The target is Polyketide cyclase / dehydrase and lipid transport, from Nocardiaceae.

Target sequence: MIHVRHSAIAAVPIHVAFAYIDDYRTVPDWMFGVSEFRPIGEFDQGMESTFDAAIHIGPSTLRSRLEVTEWEQDRVITLASLDGAANSSTWEFTAHGEDKTEISVDFAYKLPGGLAGKALGLIVEPFVETAVKNTEVTLRHNLEELYAKRNR

Starting minibinder: SLSFEELFEVLRELAKENKNDPNGVDILKAAAAVMKEAIEKQAEENGEEDYDEYLAEFDEVFDEVLEVVKKQ

Structure prediction before any mutation:
């Protein structure tokens, strides 16, 4: 598994940050390329909840099913692939006082082995790094906008 | 960065290496999506008018290699 990590501090309380990311309805508004994110089982949050996602990359649309494999209120959410190309994202939340939250993502993915996998990595690695960074930038922006509106 | 011909060769090799993988189709689809994104970005940077022709050729190669994986 190849890991891409990014961290950002959002000027919002931890329960605001966690609730936003934990709400499946928001995912298309901040997660790179996601146009649909819908529960497919009994649960729409927490451990073992599952989702069907549509992801736009260039001219292509990919579909994937995902499961929450780690969940703790105001601390961590891990979303792991059930099908498709193996990937997972772990979102960790750390409070910096009462009004700031550090949001760290660890996105893990697998490349095919051999020479073809190495050649593919030259394209995929910078693409994923940019996608993860842009996700964190959008997430911080959306959270701070949401929280500013709430306090008006 | 890779040339268009190098991308086609990588795609063919990925199909051969993953023809017995139960996730082979999905692996190819994900790889192809990122490759097509790279083709579009390179064409935009170079101002190339014929990148639609390269995307069409890419799709033909992808359809061929996808059949190899599906027949397993």
């Amino acid at each position: 598994m190849i890991h891409v990590r990014h961290s950002a501090i959002a000027a919002v309380p931890i329960h605001v940050a966690f609730a936003y990311i934990d709400d499946y309805r928001t995912v298309p508004d901040w997660m790179f390329g996601v146009s649909e994110f819908r529960p497919i089982g009994e649960f729409d949050q927490g451990m073992e909840s599952t989702f069907d996602a549509a992801i736009h990359i260039g001219p292509s649309t990919l579909r994937s099913r995902l499961e929450v494999t780690e969940w703790e209120q105001d601390r961590v959410i891990t979303l792991a692939s059930l099908d498709g190309a193996a990937n997972s994202s772990t979102w960790e939340f750390t409070a910096h006082g009462e009004d700031k939250t550090e949001i760290s993502v660890d996105f893990a993915y697998k490349l095919p082995g051999g020479l073809a996998g190495k050649a593919l990595g030259l394209i995929v690695e910078p693409f994923v790094e940019t996608a993860v960074k842009n996700t964190e930038v959008t997430l911080r922006h959306n959270l701070e906008e949401l929280y500013a509106k709430r306090n008006r | 960065s890779l040339s268009f011909e190098e991308l086609f060769e990588v795609l063919r090799e990925l199909a051969k290496e993953n023809k017995n993988d139960p996730n082979g189709v999905d692996i190819l689809k994900a790889a192809a999506a990122v490759m097509k994104e790279a083709i579009e970005k390179q064409a935009e940077e170079n101002g190339e008018e014929d990148y639609d022709e390269y995307l069409a050729e890419f799709d033909e190669v992808f359809d061929e290699v996808l059949e190899v994986v599906k027949k397993q």

All structures and binding effects here come from computation, not from measurement.

What happens when the starting binder takes the swaps Val10→Ile, Val34→Phe and Glu37→Ala?

Predicted binding is stronger, and this mutant becomes the template, the design that further swaps build on. Ile10 adds the target's Ala119 to its contact with Ala116. Phe34 keeps target Val124 and Phe127 and trades Ile123 for Ile57, while Ala37 keeps Phe127 and trades Gly58 for Ile57. Larger hydrophobic groups and a removed charge plausibly suit this greasy surface, even though binder Asp26 loses its hydrogen bond to the backbone of target Gly84.

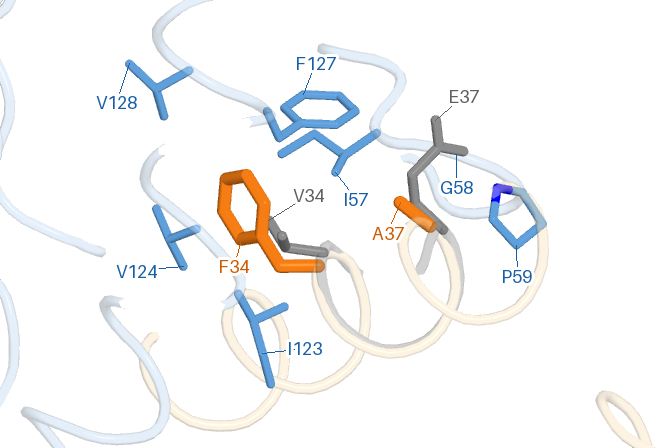
Val34→Phe and Glu37→Ala, with old side chains gray, new ones orange, and target residues including Ile57, Val124 and Phe127 blue. Dashes in these pictures mark polar contacts in a single prediction; some don't hold up in repeat predictions, and the text doesn't count them.

How do Lys36→Gln and Glu40→Ile, in the binder's second helix, affect the complex?

Predicted binding is about the same, so the template stays. Gln36 rests against target Pro59 as lysine does, and Ile40, like the glutamate, only grazes that loop. Elsewhere, binder Asn23 gains a hydrogen bond to the backbone of target Gly84, while binder Ala37 loses target Ile57.

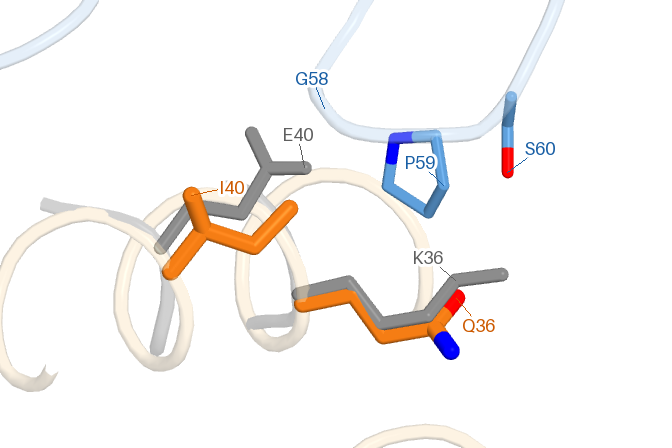
Lys36→Gln and Glu40→Ile beside target Gly58, Pro59 and Ser60.

What about Ala33→Pro with Ala37→Lys?

The pair is predicted to destabilize the complex greatly and is dropped. Pro33 keeps target Ile57 and Leu62 and adds Ser60, and Lys37 keeps Ile57 and Phe127 and adds Gly58. However, proline tends to disrupt a helix, and lysine brings a charge beside hydrophobic residues. Either could outweigh the added contacts.

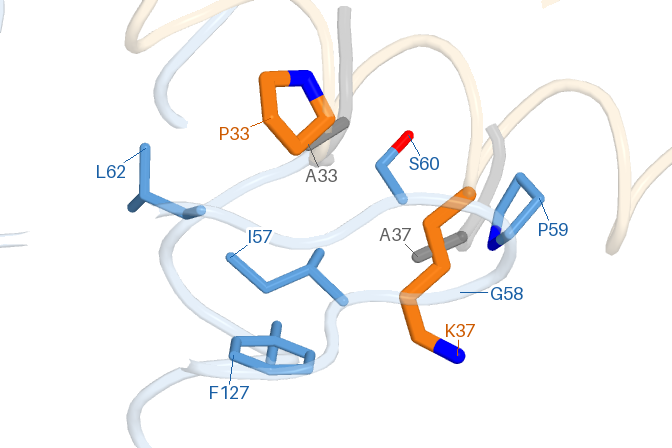
Ala33→Pro and Ala37→Lys with target Ile57, Ser60, Leu62 and Phe127.

How does a mutant with Ala30→Asp, Lys36→Leu and Glu40→Arg fare?

It is a predicted loss and is set aside. Leu36 and Arg40 meet the target's Pro59 loop much as their predecessors do. Asp30 brushes target Gly84 as well as Leu62 and Ala85. A carboxylate may be poorly suited to these nonpolar neighbors, but the contacts single out no cause.

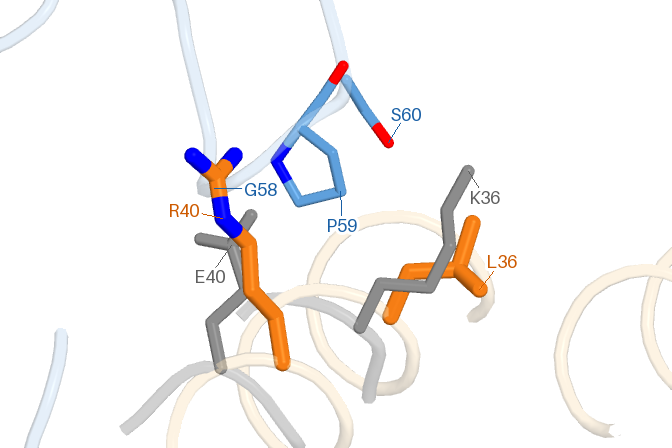
Lys36→Leu and Glu40→Arg near target Gly58, Pro59 and Ser60.

What comes of Glu17→Ser, Lys36→Tyr and Leu55→Gly, one in each binder helix?

Predicted binding is much weaker, and the template stands. Tyr36 still lies against target Pro59, but Ser17 loses a light contact with target Gly113, and Gly55 loses one with Pro59. Those look like small losses, so part of the cost may come from glycine loosening the binder's third helix.

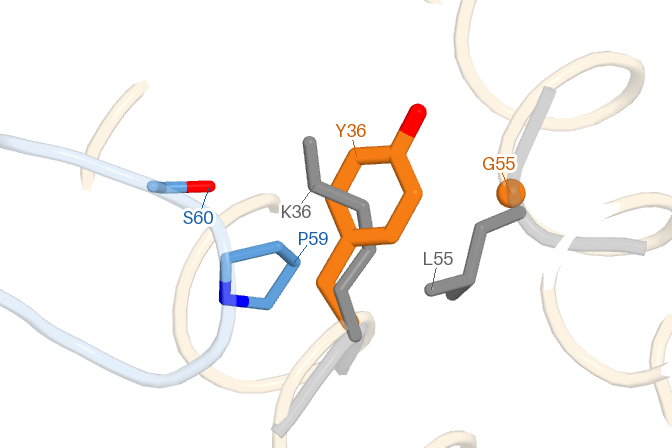
Lys36→Tyr and Leu55→Gly with target Pro59 and Ser60.

What do Leu7→Met, Asp21→Ser and Lys29→Glu do?

They are computed to be roughly neutral and are not kept. Met7 gives up a faint contact with target Ile123, loop position 21 has no stable contact either way, and Glu29 skims target Leu62 as lysine does. Such marginal involvement may explain why even a charge reversal is tolerated here.

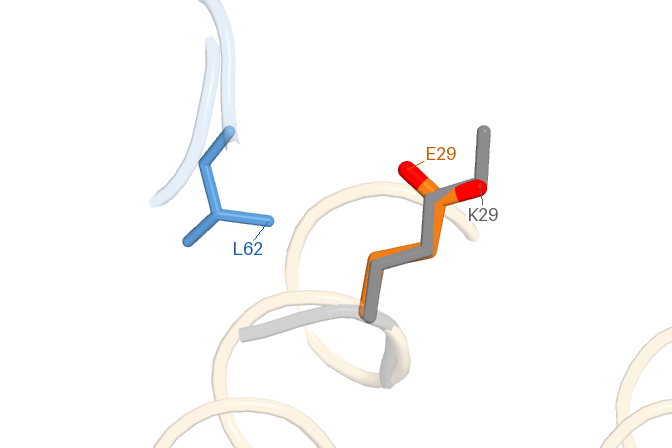
Lys29→Glu next to target Leu62.

And if the binder takes Leu2→Ile and Glu13→Trp?

The result is a large predicted loss, and neither swap is retained. In the N-terminal loop, Leu2 sits against target Ile123, whereas Ile2 finds no lasting contact, suggesting that shape matters as well as hydrophobicity. In the first helix, Trp13 meets target Ala116 just as glutamate does, gaining no new partner for its bulk.

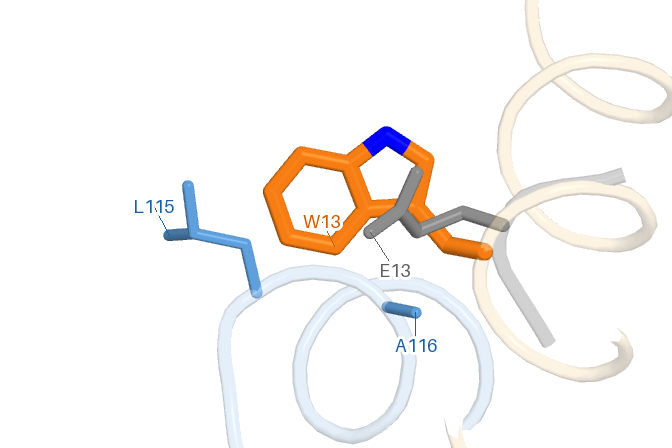
Glu13→Trp beside target Leu115 and Ala116.

How does the complex respond to Glu17→Lys and Phe34→Tyr?

The mutant is computed to be strongly unfavorable and is discarded. It cannot be placed reliably on the target, so its contacts are unknown. In the template, Glu17 lies at the edge of target Gly113, and Phe34 nestles among target Ile57, Val124 and Phe127. Burying a hydroxyl there could be costly, as could reversing the charge at position 17.

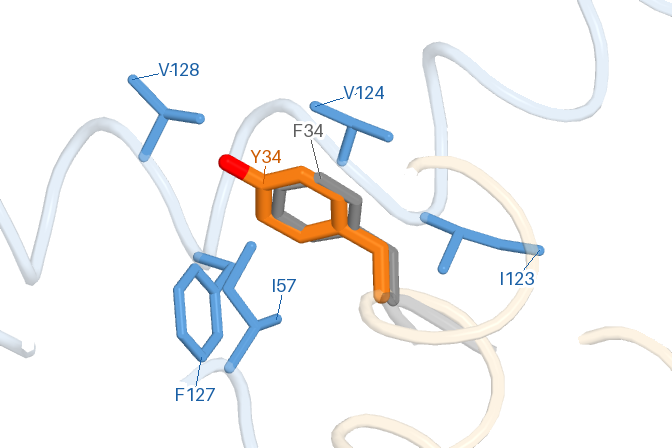
Phe34→Tyr, laid onto the template's pose, with target Ile57, Val124 and Phe127.

What follows from Asn23→Asp, Asp26→Glu and Lys36→Glu?

These swaps are predicted to diminish binding and are left behind. Asp23 draws closer to target Gly84 as Glu26 eases away, and Glu36 keeps target Pro59 while adding a hydrogen bond to Ser60. The contacts do not explain the loss, though extra negative charge on an already acidic binder might contribute.

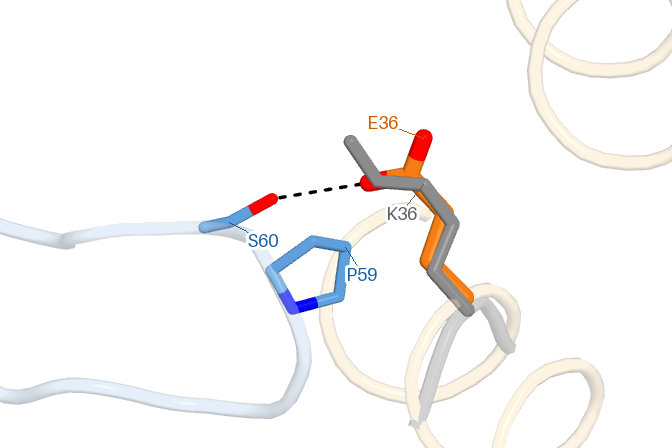
Lys36→Glu with target Pro59 and Ser60.

Where do Ala37→Phe and Glu40→Val leave the design?

Predicted binding is essentially unchanged, so the template remains. Phe37 adds target Gly58 to Ile57 and Phe127, and Val40 settles against Pro59. Target Ile123 gains binder Ala38 but loses binder Leu2, so the changes may offset each other. Position 37 appears to have room for a ring.

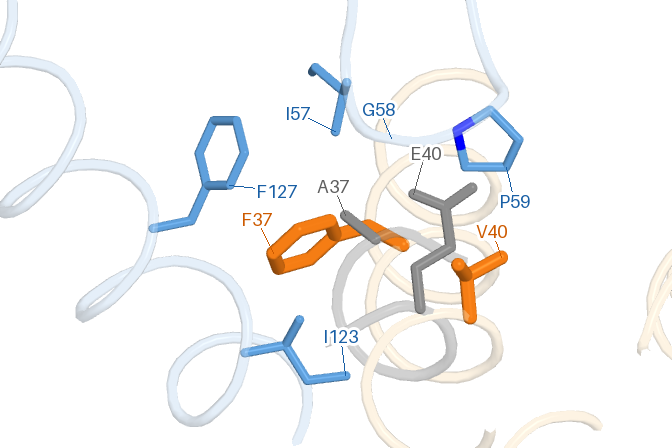
Ala37→Phe and Glu40→Val with target Ile57, Gly58, Pro59 and Phe127.

What is the effect of Leu2→Phe with Phe62→Glu?

The pair is predicted to boost binding, and this mutant is the new template. Where Leu2 reaches only target Ile123, Phe2 spreads across Ala119, Leu122 and Ile123, a hydrophobic helix face well suited to a broad ring. Binder position 62 has no stable target contact before or after. The ring is the more visible explanation, but Glu62 could act through the binder's fold.

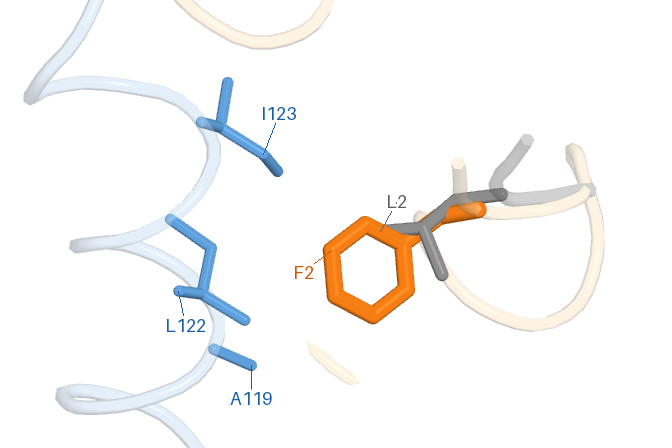
Leu2→Phe with target Ala119, Leu122 and Ile123.

How do Lys29→Glu and Lys36→Gln behave on this template?

Predicted binding is weaker, so both lysines stay. Position 29 still grazes target Leu62. In this template, Lys36 hydrogen-bonds to target Ser60, and Gln36 loses that bond while keeping Pro59. This may be why swaps seen earlier in neutral mutants now carry a cost.

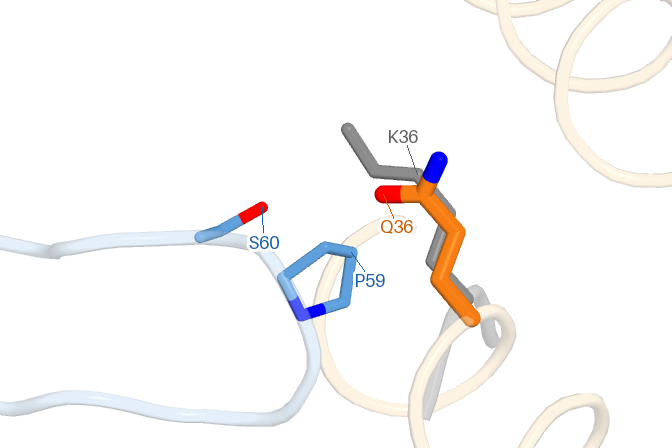
Lys36→Gln beside target Pro59 and Ser60.

What changes with Asp26→Glu and Ala31→Gly?

The computed effect is negligible, and the mutant is not adopted. Glu26 stays against target Gly84 without aspartate's hydrogen bond to its backbone. Gly31 largely lets go of target Leu120, but binder Leu14 and Met35 move onto it, perhaps compensating. Binder Ile10 also loses target Ala116, and binder Lys36 its bond to target Ser60.

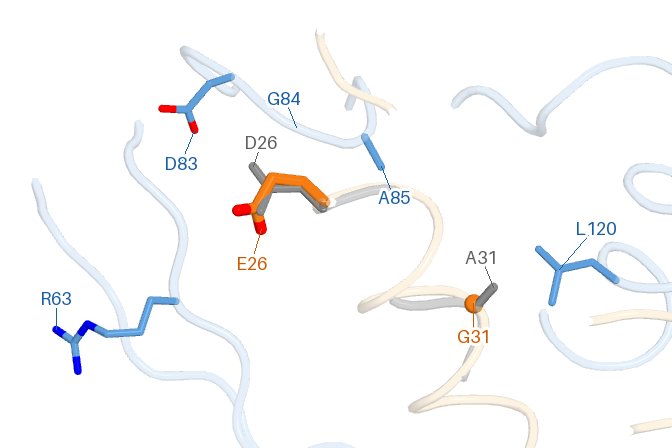
Asp26→Glu and Ala31→Gly with target Asp83, Gly84, Ala85 and Leu120.

What about Leu14→Met and Glu17→Val in the first helix?

They are predicted to diminish binding sharply and are rejected. Met14 keeps target Pro112 but exchanges Ala116 for Leu120, and Val17 retains only a light touch on Gly113. Farther away, binder Phe2 loses its hold on target Ala119, Leu122 and Ile123, suggesting that changes here can unseat the N-terminus.

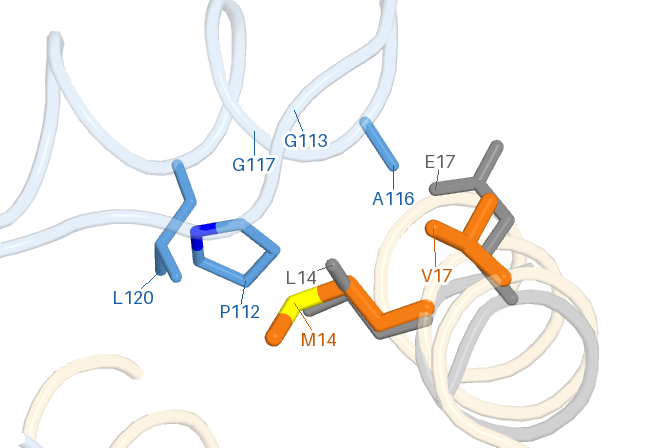
Leu14→Met and Glu17→Val with target Pro112, Gly113, Ala116 and Leu120.

How does Met35→Ile fare alongside Glu40→Ile?

This is a predicted gain, and the mutant takes over as template. Local contacts hardly change: position 35 brushes target Leu120 and Ile123, and position 40 rests on Pro59. Binder Leu7 and Leu14 gain target Ile123 and Leu120, respectively, while binder Ile10 and Glu13 loosen from target Ala116, and binder Ala37 from target Ile57. The interface may be settling differently, but no clear cause emerges.

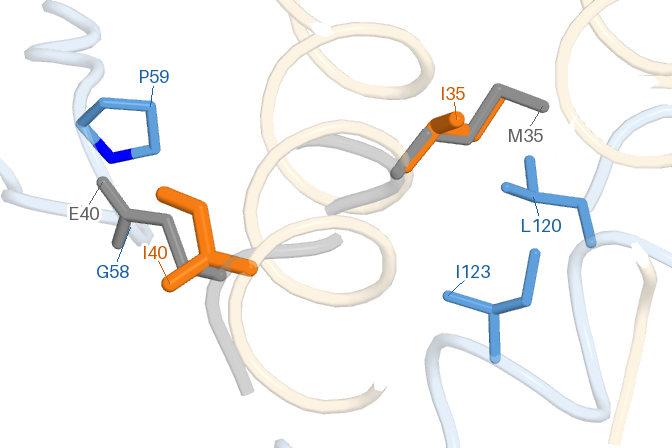
Met35→Ile and Glu40→Ile with target Pro59, Leu120 and Ile123.

What results from Glu13→Ile and Ile35→Trp?

Predicted binding is far weaker, so the template holds. Both new side chains press closer, Ile13 on target Ala116 and Trp35 on target Leu120 and Ile123, and binder Ile10 and Ala38 gain contacts too. Yet binder Phe2 loses target Ala119 and Ile123, and binder Leu7 also loses Ile123. Tryptophan may be crowding these residues off their shared patch.

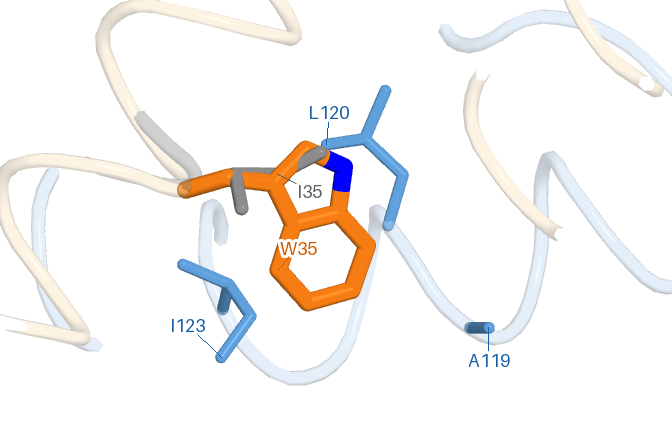
Ile35→Trp with target Ala119, Leu120 and Ile123.

What happens with Phe8→Leu, Gly24→Ala and Asp26→Glu?

They are predicted to stabilize the complex, and all enter the template. Positions 8 and 24 make no lasting target contact, and Glu26 meets target Gly84 as aspartate does. Elsewhere, binder Asn23, Ile35 and Ala37 close onto target Gly84, Leu120 and Phe127, respectively. Alanine may steady the start of the second helix better than glycine, though no mutant isolates that swap.

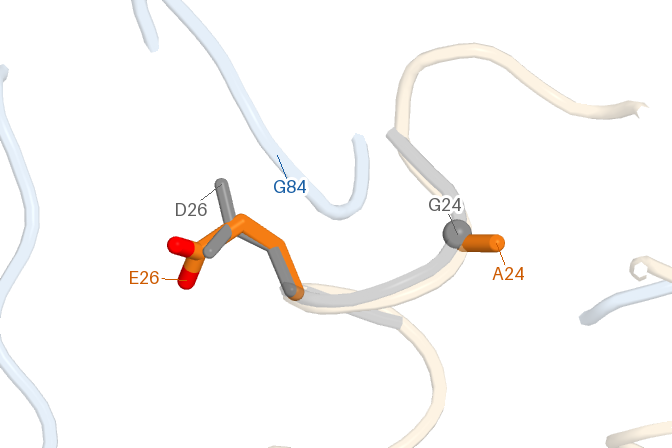
Asp26→Glu and Gly24→Ala with target Gly84.

How do Glu13→Gln and Glu17→Arg play out?

They are computed to be highly unfavorable, and both glutamates remain. Binder Glu17 lightly touches the target from Gly113 to Gly117, whereas Arg17 instead forms a salt bridge with target Glu129. Gln13 loses its faint contact with target Ala116, and binder Ile35 loses target Leu120. The salt bridge probably reflects a shifted pose that fits less well overall.

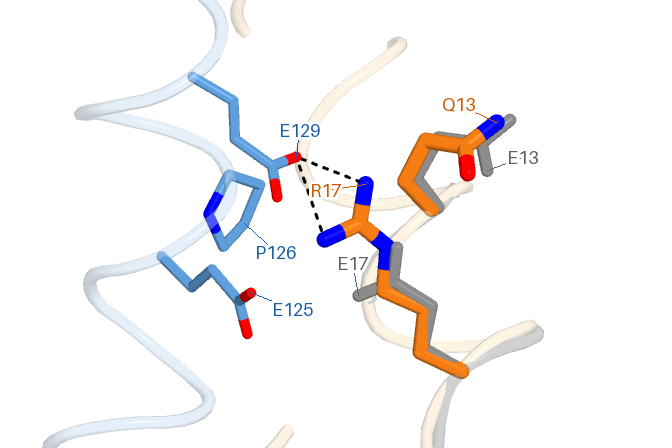
Glu13→Gln and Glu17→Arg, with the old binder laid onto the new pose, near target Glu125, Pro126 and Glu129.

What do Ile10→Val, Ala30→Val and Lys36→Glu bring?

Predicted binding stays about level, and the swaps are not carried forward. Val10 adds target Leu120 and Ile123 to Ala119, Val30 fits against Leu62 and Ala85, and Glu36 keeps Pro59. Binder Glu17 gains target Ala116, but binder Asn23 and Ala33 lose target Gly84 and Leu62, respectively, perhaps cancelling the gains.

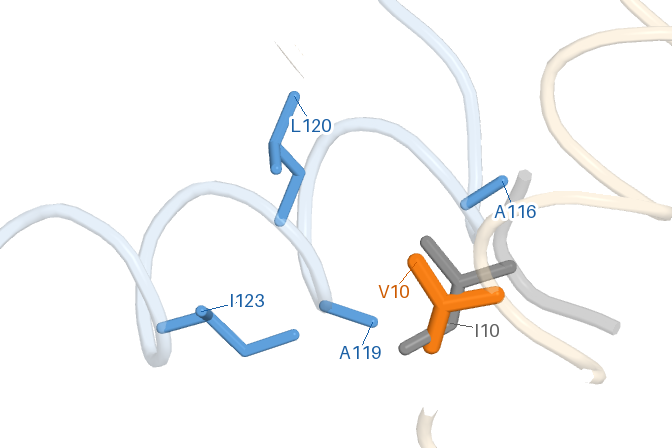
Ile10→Val with target Ala116, Ala119, Leu120 and Ile123.

Which design comes out best overall?

It is the template carrying Leu2→Phe, Phe8→Leu, Val10→Ile, Gly24→Ala, Asp26→Glu, Val34→Phe, Met35→Ile, Glu37→Ala, Glu40→Ile and Phe62→Glu. Its predicted binding is far stronger than the starting binder's, and its interface is modelled with confidence.

Final sequence: SFSFEELLEILRELAKENKNDPNAVEILKAAAAFIKAAIIKQAEENGEEDYDEYLAEFDEVEDEVLEVVKKQ

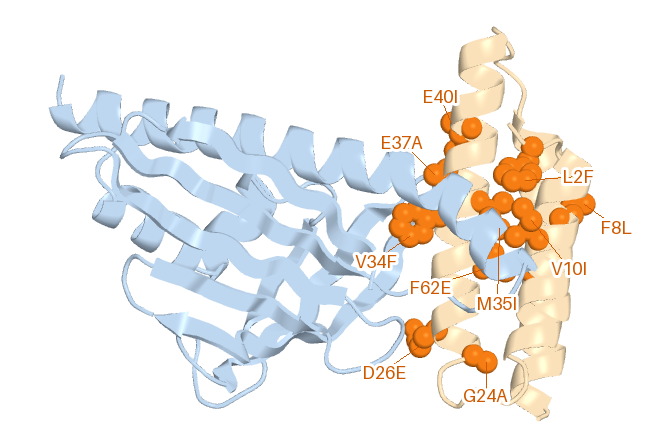
The whole final complex, with the target pale blue, the binder pale orange, and side chains that differ from the start as orange spheres.

What does this target want from a binder?

The predictions favor hydrophobic coverage of the target helix from Ala116 to Phe127 and of nearby Ile57. Binder Phe2, Leu7, Ile10, Leu14, Ala31 and Ile35 cover the stretch from Ala116 to Ile123, while Phe34 bridges target Ile57, Val124 and Phe127. Small Ala33 fits against target Ile57 and Leu62, and a nonpolar residue at binder position 37 suits target Phe127, which binder Lys41 also meets. At the edges, binder Lys36 and Ile40 rest on target Pro59, and binder Asn23 and Glu26 on target Gly84.

The predictions also favor keeping binder Glu13 and Glu17, since every mutant replacing either fares far worse. They argue against proline at binder position 33, tyrosine at 34, tryptophan at 35, lysine at 37, glycine at 55, and swaps that dislodge Phe2, although each warning rests on combined swaps. An added hydrogen bond or salt bridge does not by itself ensure a predicted gain.